User: The target is subunit IIA of a bacterial PTS sugar transporter: MMKLADYLKKENIYISDSSKDTSHFYGDFSQFLKEKDIINDVRKVKRLFVKRESVQSTGIGKGVATPHIFSDEFADFFLAMAVVRKGLDFKAPDGLSVHVIFLIMSADRDIGLHLKTLAHIARLTNSGDIVSSLKGTGDAAAVYDLILEKEKAILN
The starting design is a 74-residue minibinder: SKLTEEIKARLEELKVIIGEGVKGLGVNVEDPELVKTFKEAKEKVKRAKSPEELDRIIDEYADRIAEIIKRLRQ

This is the structural model for those sequences.
Amino acid sequence: MMKLADYLKKENIYISDSSKDTSHFYGDFSQFLKEKDIINDVRKVKRLFVKRESVQSTGIGKGVATPHIFSDEFADFFLAMAVVRKGLDFKAPDGLSVHVIFLIMSADRDIGLHLKTLAHIARLTNSGDIVSSLKGTGDAAAVYDLILEKEKAILN
Amino acid sequence: SKLTEEIKARLEELKVIIGEGVKGLGVNVEDPELVKTFKEAKEKVKRAKSPEELDRIIDEYADRIAEIIKRLRQ
């Protein structure tokens, strides 16, 4: 069974007040990953996310988005989070601003894990209370702890 | 009830797999094997009798859908 605790690291949680649009957000997030040596090419990673977003919004409703990109250049399945405290228009199907973003980078060999991760995120965020708990938070450690707490509660 | 809430949540998970997972991978969401597999998964979720059965169904069908997608992307 997929567990976020196995993939999400607190140092890979990006907190921002706002962004102009999804393209600017993806630029800022890609730079954040570069600073952590997760990626080498900011422009390429930004372009992959922007291109994915243009296919169909990655907003899944209730203030959550799940941007995801694929390339066989990615050696390992990678999961990160962002919190945009003032919200960001992802053109989500429920019309709500997105505050909590789970970002996935993977290769075709990881499609099974990728789909299970999306399913797990949808389950975690179904109640809608995770966004209200997180959107005012400026602390990556607090975000991480709340996510793990919510995941633990699913098992009960 | 708690099981009824869980079934609703797991149906939403299937919706996310198809809507975000399949479309994001550039395969045709109307592919007959995908449509059949998704429909089968929904019916099993609606009829599940325990949270443990729901976990098994989602895990099994995520893997089955992933295999279909891998073939379509080749």
Where do they meet?

Model: The binder's first and third helices lie against a target helix that carries I111, L115, K116, A119 and R123. Binder residues 20 to 25 reach a neighbouring patch that includes the target's R52, Q56, I60, H68 and F70. All structures and binding effects here are computed, not measured, and may be mistaken. Each design is compared with the reference, the best one so far, which is initially the starting sequence.

User: What does E13→K do in the binder's first helix?

Model: Computed binding goes down sharply. Glutamate rests against the target's A119 and R123, whereas lysine touches A122 instead. A likely reason is that the mutation puts a positive charge beside R123, where a negative one is better suited.

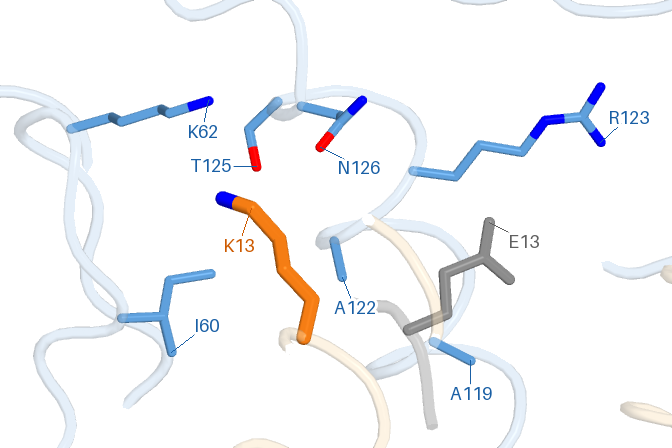
E13→K near target A119, A122 and R123, with the old side chain gray, the new one orange and target residues blue. The close-ups each come from a single predicted structure, whose polar contacts are dashed; the text counts only contacts that most of the models share.

User: What about K2→A, at the start of that helix?

Model: It is predicted to be harmless, though no improvement. Neither lysine nor alanine makes lasting contact with the target, so shortening the side chain appears to cost the interface nothing. The reference stays.

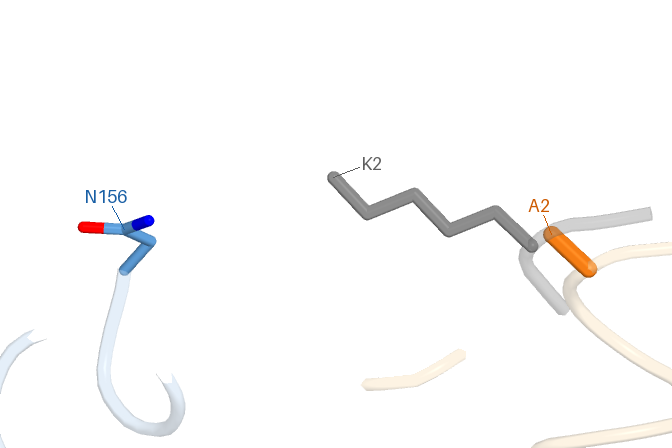
K2→A, shown with target N156.

User: How does A66→V fare in the third helix?

Model: Computed binding is about level. Alanine sits against target I111, while the bulkier valine meets G112 and L115, and the binder shifts. Among other rearrangements, binder E13 gains a salt bridge to target R123 as binder E6 loses its own. The gains and losses may cancel, and alanine is kept.

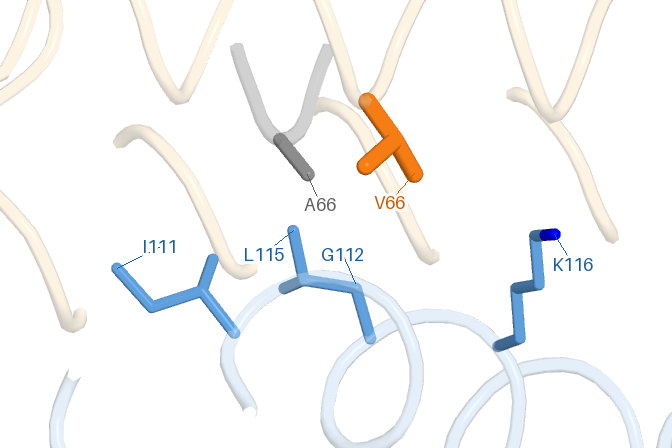
A66→V beside target I111, G112, L115 and K116.

User: And its neighbour, I65→L?

Model: This design performs like the reference in silico. Isoleucine packs against target L115, which leucine only grazes, while binder R73 settles closer against target D108. Swapping one hydrophobic shape for another seems tolerable here, but it is not adopted.

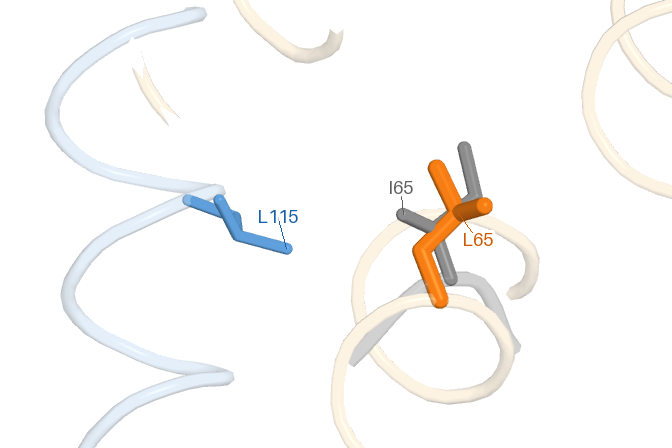
I65→L next to target L115.

User: What happens with E13→L?

Model: The design is a poorer predicted binder. Leucine keeps glutamate's contacts with target A119 and R123 and adds A122, but binder E6 and R10 lose their hold on R123, and binder E20 loses its backbone hydrogen bond to target R52. With an acid best, a neutral residue worse and a base worst, charge probably matters more here than extra packing.

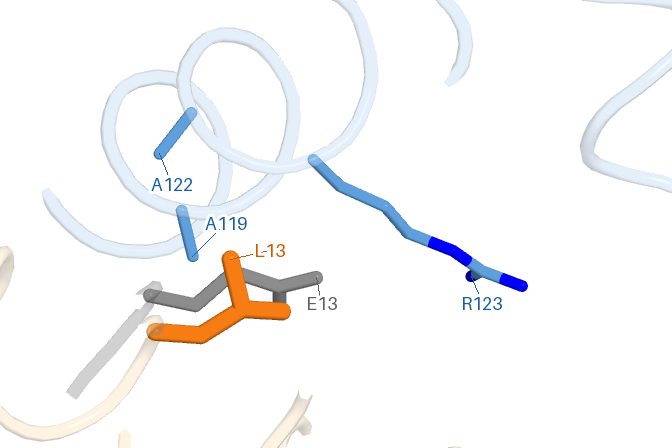
E13→L among target A119, A122 and R123.

User: What is the effect of R10→E, also in the first helix?

Model: It is predicted to be very harmful. Binder R10 lies against target R123 despite their like charges, and glutamate replaces that contact with a salt bridge. The backbone hydrogen bond from binder E20 to target R52 also disappears. The contacts do not readily explain so large a drop, though arginine's packing may be worth more than its charge suggests.

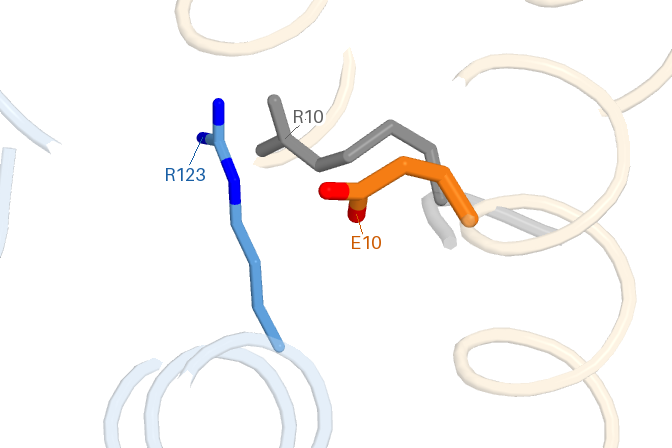
R10→E facing target R123.

User: How about K2→M?

Model: Computed binding hardly moves. Methionine, like the lysine it replaces, has no stable partner on the target, so its hydrophobic side chain presumably has nothing there to bury itself against. Lysine stays.

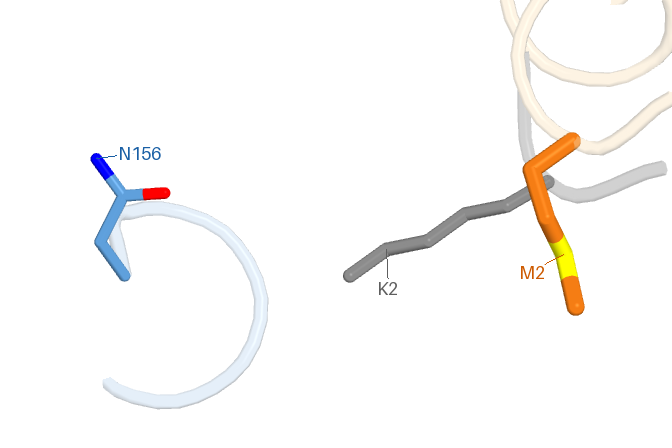
K2→M, shown with target N156.

User: What does D59→E do in the third helix?

Model: It makes an equally good predicted binder. Aspartate forms a salt bridge with target K116, and the longer glutamate keeps it while also leaning on that lysine. Either acid seems to serve, so the reference is unchanged.

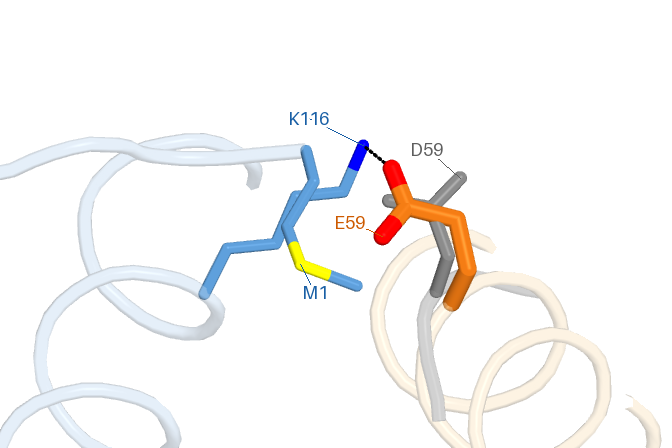
D59→E with target M1 and K116.

User: And A66→L?

Model: It underperforms badly in silico. Leucine keeps alanine's contact with target I111 and adds G112. Some new contacts form elsewhere, but binder I17 comes off target L115, binder D55 leaves target M1, and binder E20 loses its backbone bond to target R52. The space probably accommodates valine but not a longer side chain, which may wedge the helices apart.

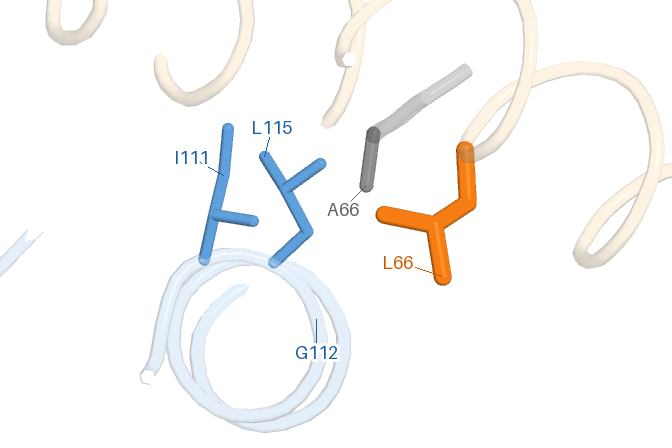
A66→L against target I111, G112 and L115.

User: What about A66→K?

Model: Computed binding goes down steeply. Lysine touches target G112 in place of I111, and binder I17, E20 and D55 lose the same contacts as with leucine. That shared pattern points to length as the problem, although a charge in this hydrophobic spot may add to it. Alanine remains.

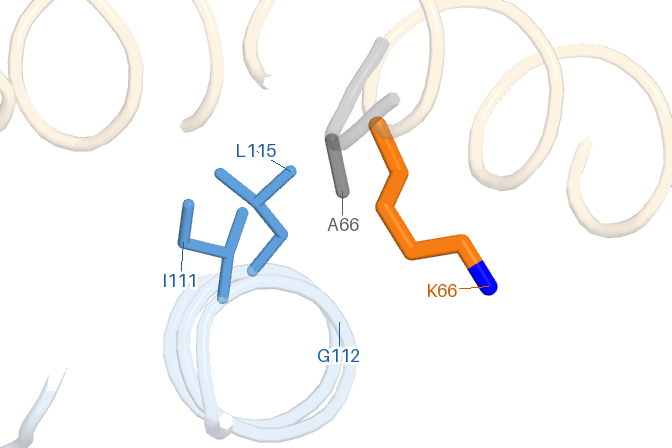
A66→K against target I111, G112 and L115.

User: What comes of E20→V in the first helix?

Model: It is predicted to be helpful, and this design becomes the reference. Glutamate has a salt bridge to target R52, backbone hydrogen bonds to R52 and H68, and contact with I60. Valine keeps only the backbone bond to R52 and the packing against I60. Elsewhere, binder K70 gains a hydrogen bond to the backbone of target R109, while binder K23 loses one to target Q56 and binder V16 eases off target L118. Plausibly, a small hydrophobic residue suits I60 better, since partly burying a charge can cost more than a salt bridge repays.

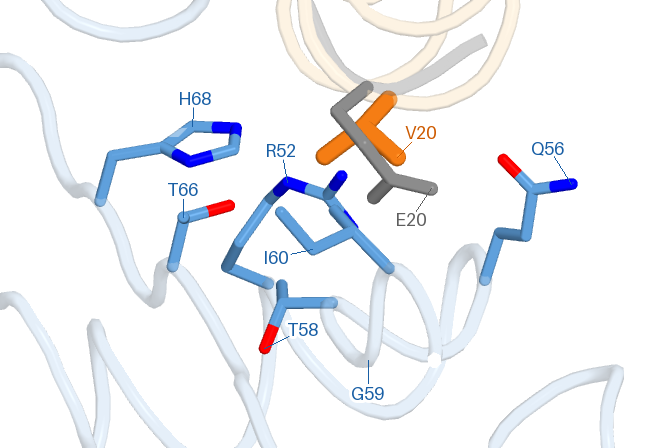
E20→V among target R52, Q56, I60 and H68.

User: With V20 in place, how does K23→R do?

Model: It neither outperforms nor underperforms in silico. Lysine rests on target Q56, while arginine only brushes V55 and Q56. Both are long and positive, and the looser contact seems to matter little. Lysine is retained.

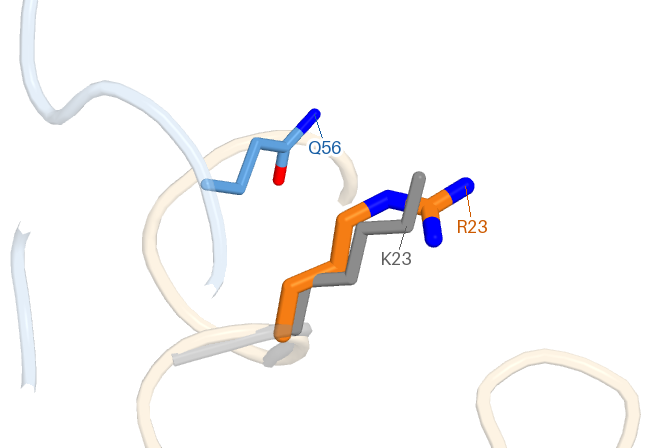
K23→R beside target Q56.

User: What does R10→E do in this reference?

Model: The result is a much poorer predicted binder. Glutamate again trades arginine's packing against target R123 for a salt bridge. This time binder E6 loses its bridge to R123, and binder I17 and V20 part from target L115 and I60. Another acid between binder E6 and E13 may crowd negative charge and unsettle the helix, which would fit both designs with this mutation.

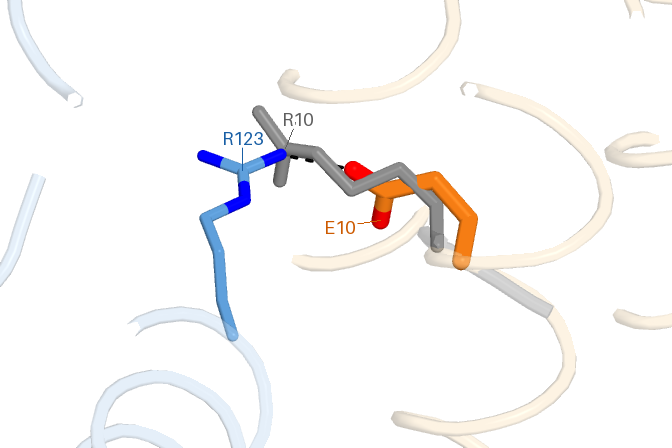
R10→E in the V20 design, facing target R123.

User: How does I18→R fare, in the same helix?

Model: Computed binding goes up, and this design takes over as the reference. Neither isoleucine nor arginine holds any steady contact with the target, but binder G24 gains a backbone hydrogen bond to target R52. The effect is presumably indirect, perhaps a change in how the end of the helix sits, and the contacts leave the mechanism unclear.

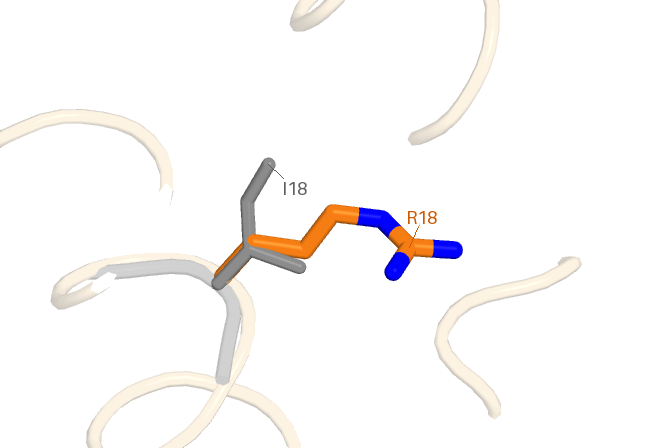
I18→R, with no target residue near enough to draw.

User: And R71→K in the third helix?

Model: It is predicted to be harmless, with no gain either. The mutation preserves the positive charge, and neither side chain engages the target. The reference keeps its arginine.

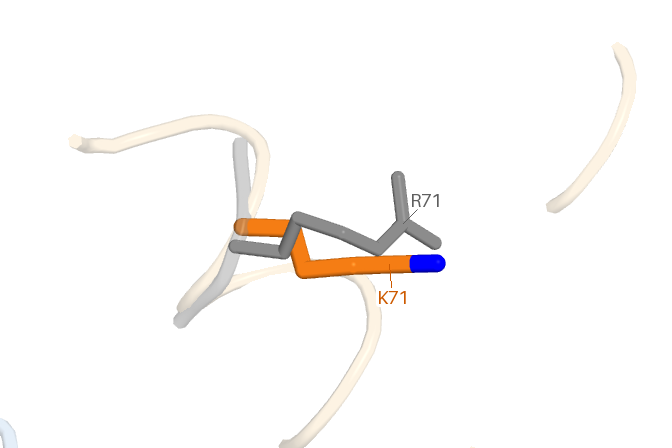
R71→K, with no target residue close enough to show.

User: What about K2→R?

Model: Computed binding stays much the same. Arginine, like lysine, finds no regular partner on the target. Binder D59 stops leaning on target K116, at no apparent cost. Position 2 seems indifferent to all the substitutions tried, and it remains lysine.

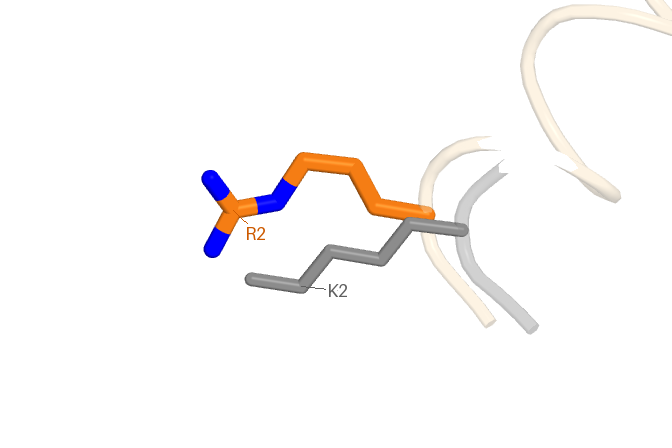
K2→R, with no target residue in drawing range.

User: What does K44→A do in the second helix?

Model: The design matches the reference in silico. This helix lies outside the interface, and neither residue has sustained contact with the target, which probably explains why removing the charge matters so little. The mutation is not kept.

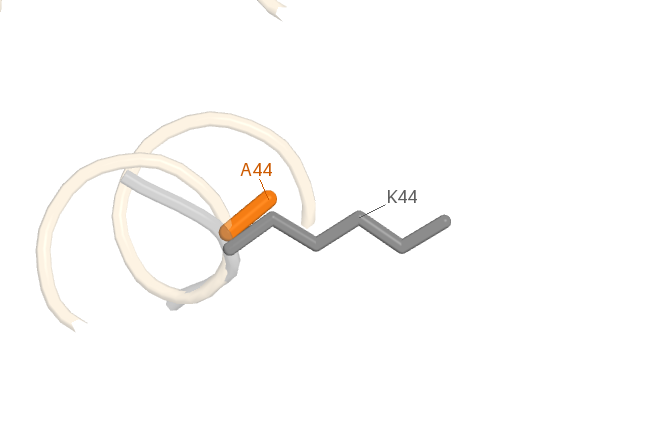
K44→A, with no target residue nearby to display.

User: And A9→K, in the first helix?

Model: It gives a comparable predicted binder. Alanine has no steady target contact, and lysine just skims target N126. Binder V20 gains a backbone hydrogen bond to target H68, but binder E6 loses its salt bridge to target R123 and binder G24 its bond to target R52. These changes may balance out, and the reference stands.

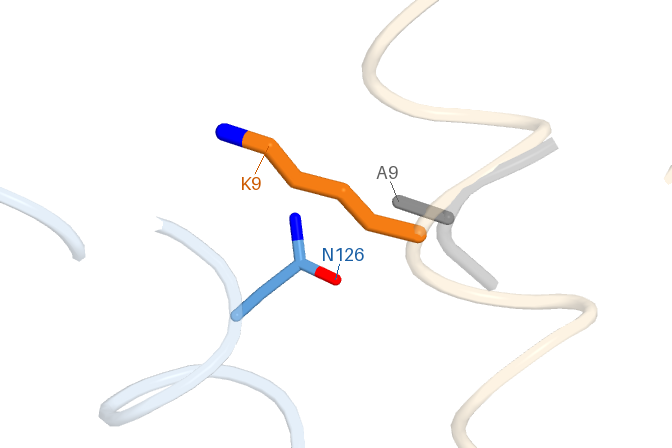
A9→K near target N126.

User: Which design comes out best overall?

Model: The one carrying I18→R + E20→V, a far better predicted binder than the start, with a confidently modelled interface. Its sequence is: SKLTEEIKARLEELKVIRGVGVKGLGVNVEDPELVKTFKEAKEKVKRAKSPEELDRIIDEYADRIAEIIKRLRQ

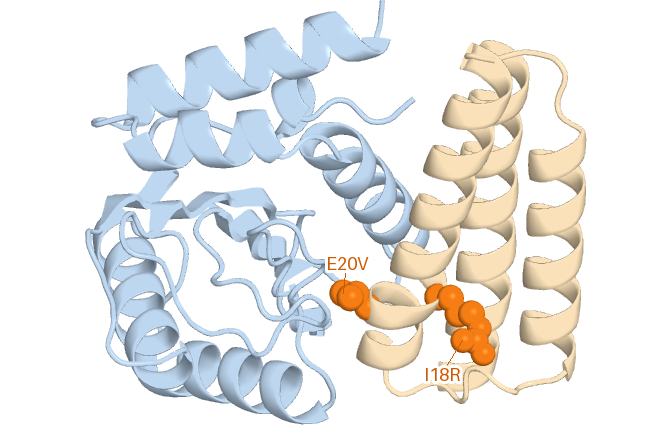
The final complex, with the target pale blue, the binder pale orange and the side chains that differ from the start as orange spheres.

User: So what does this target want from a binder?

Model: The predictions favor a hydrophobic centre. Binder V16 and I17 cover target L115, L118, A119 and A122, while binder L25, I65, A66 and I69 gather around target F70, I111 and L115. Most of these are unmutated, so their roles are inferred from contacts alone. Position 65 tolerates leucine, but position 66 should stay small: alanine or valine, not leucine or lysine.

Near target I60, the models prefer valine to glutamate at binder position 20, with the binder's backbone at 20 and 24 hydrogen bonding to target R52. They also prefer arginine to isoleucine at binder position 18, although it makes no steady contact.

Around that centre, binder acids meet target bases: E6, E13 and D55 lie by R123, and D59 and D63 by K116. At the far end, binder K70 bonds to the backbone of target R109, and binder R73 pairs with target D108. The predictions favor keeping glutamate at 13 over leucine or lysine, and accept either acid at 59. Charge matching has limits, however: they strongly favor arginine over glutamate at 10, even beside target R123, so a new salt bridge is no guarantee of better computed binding.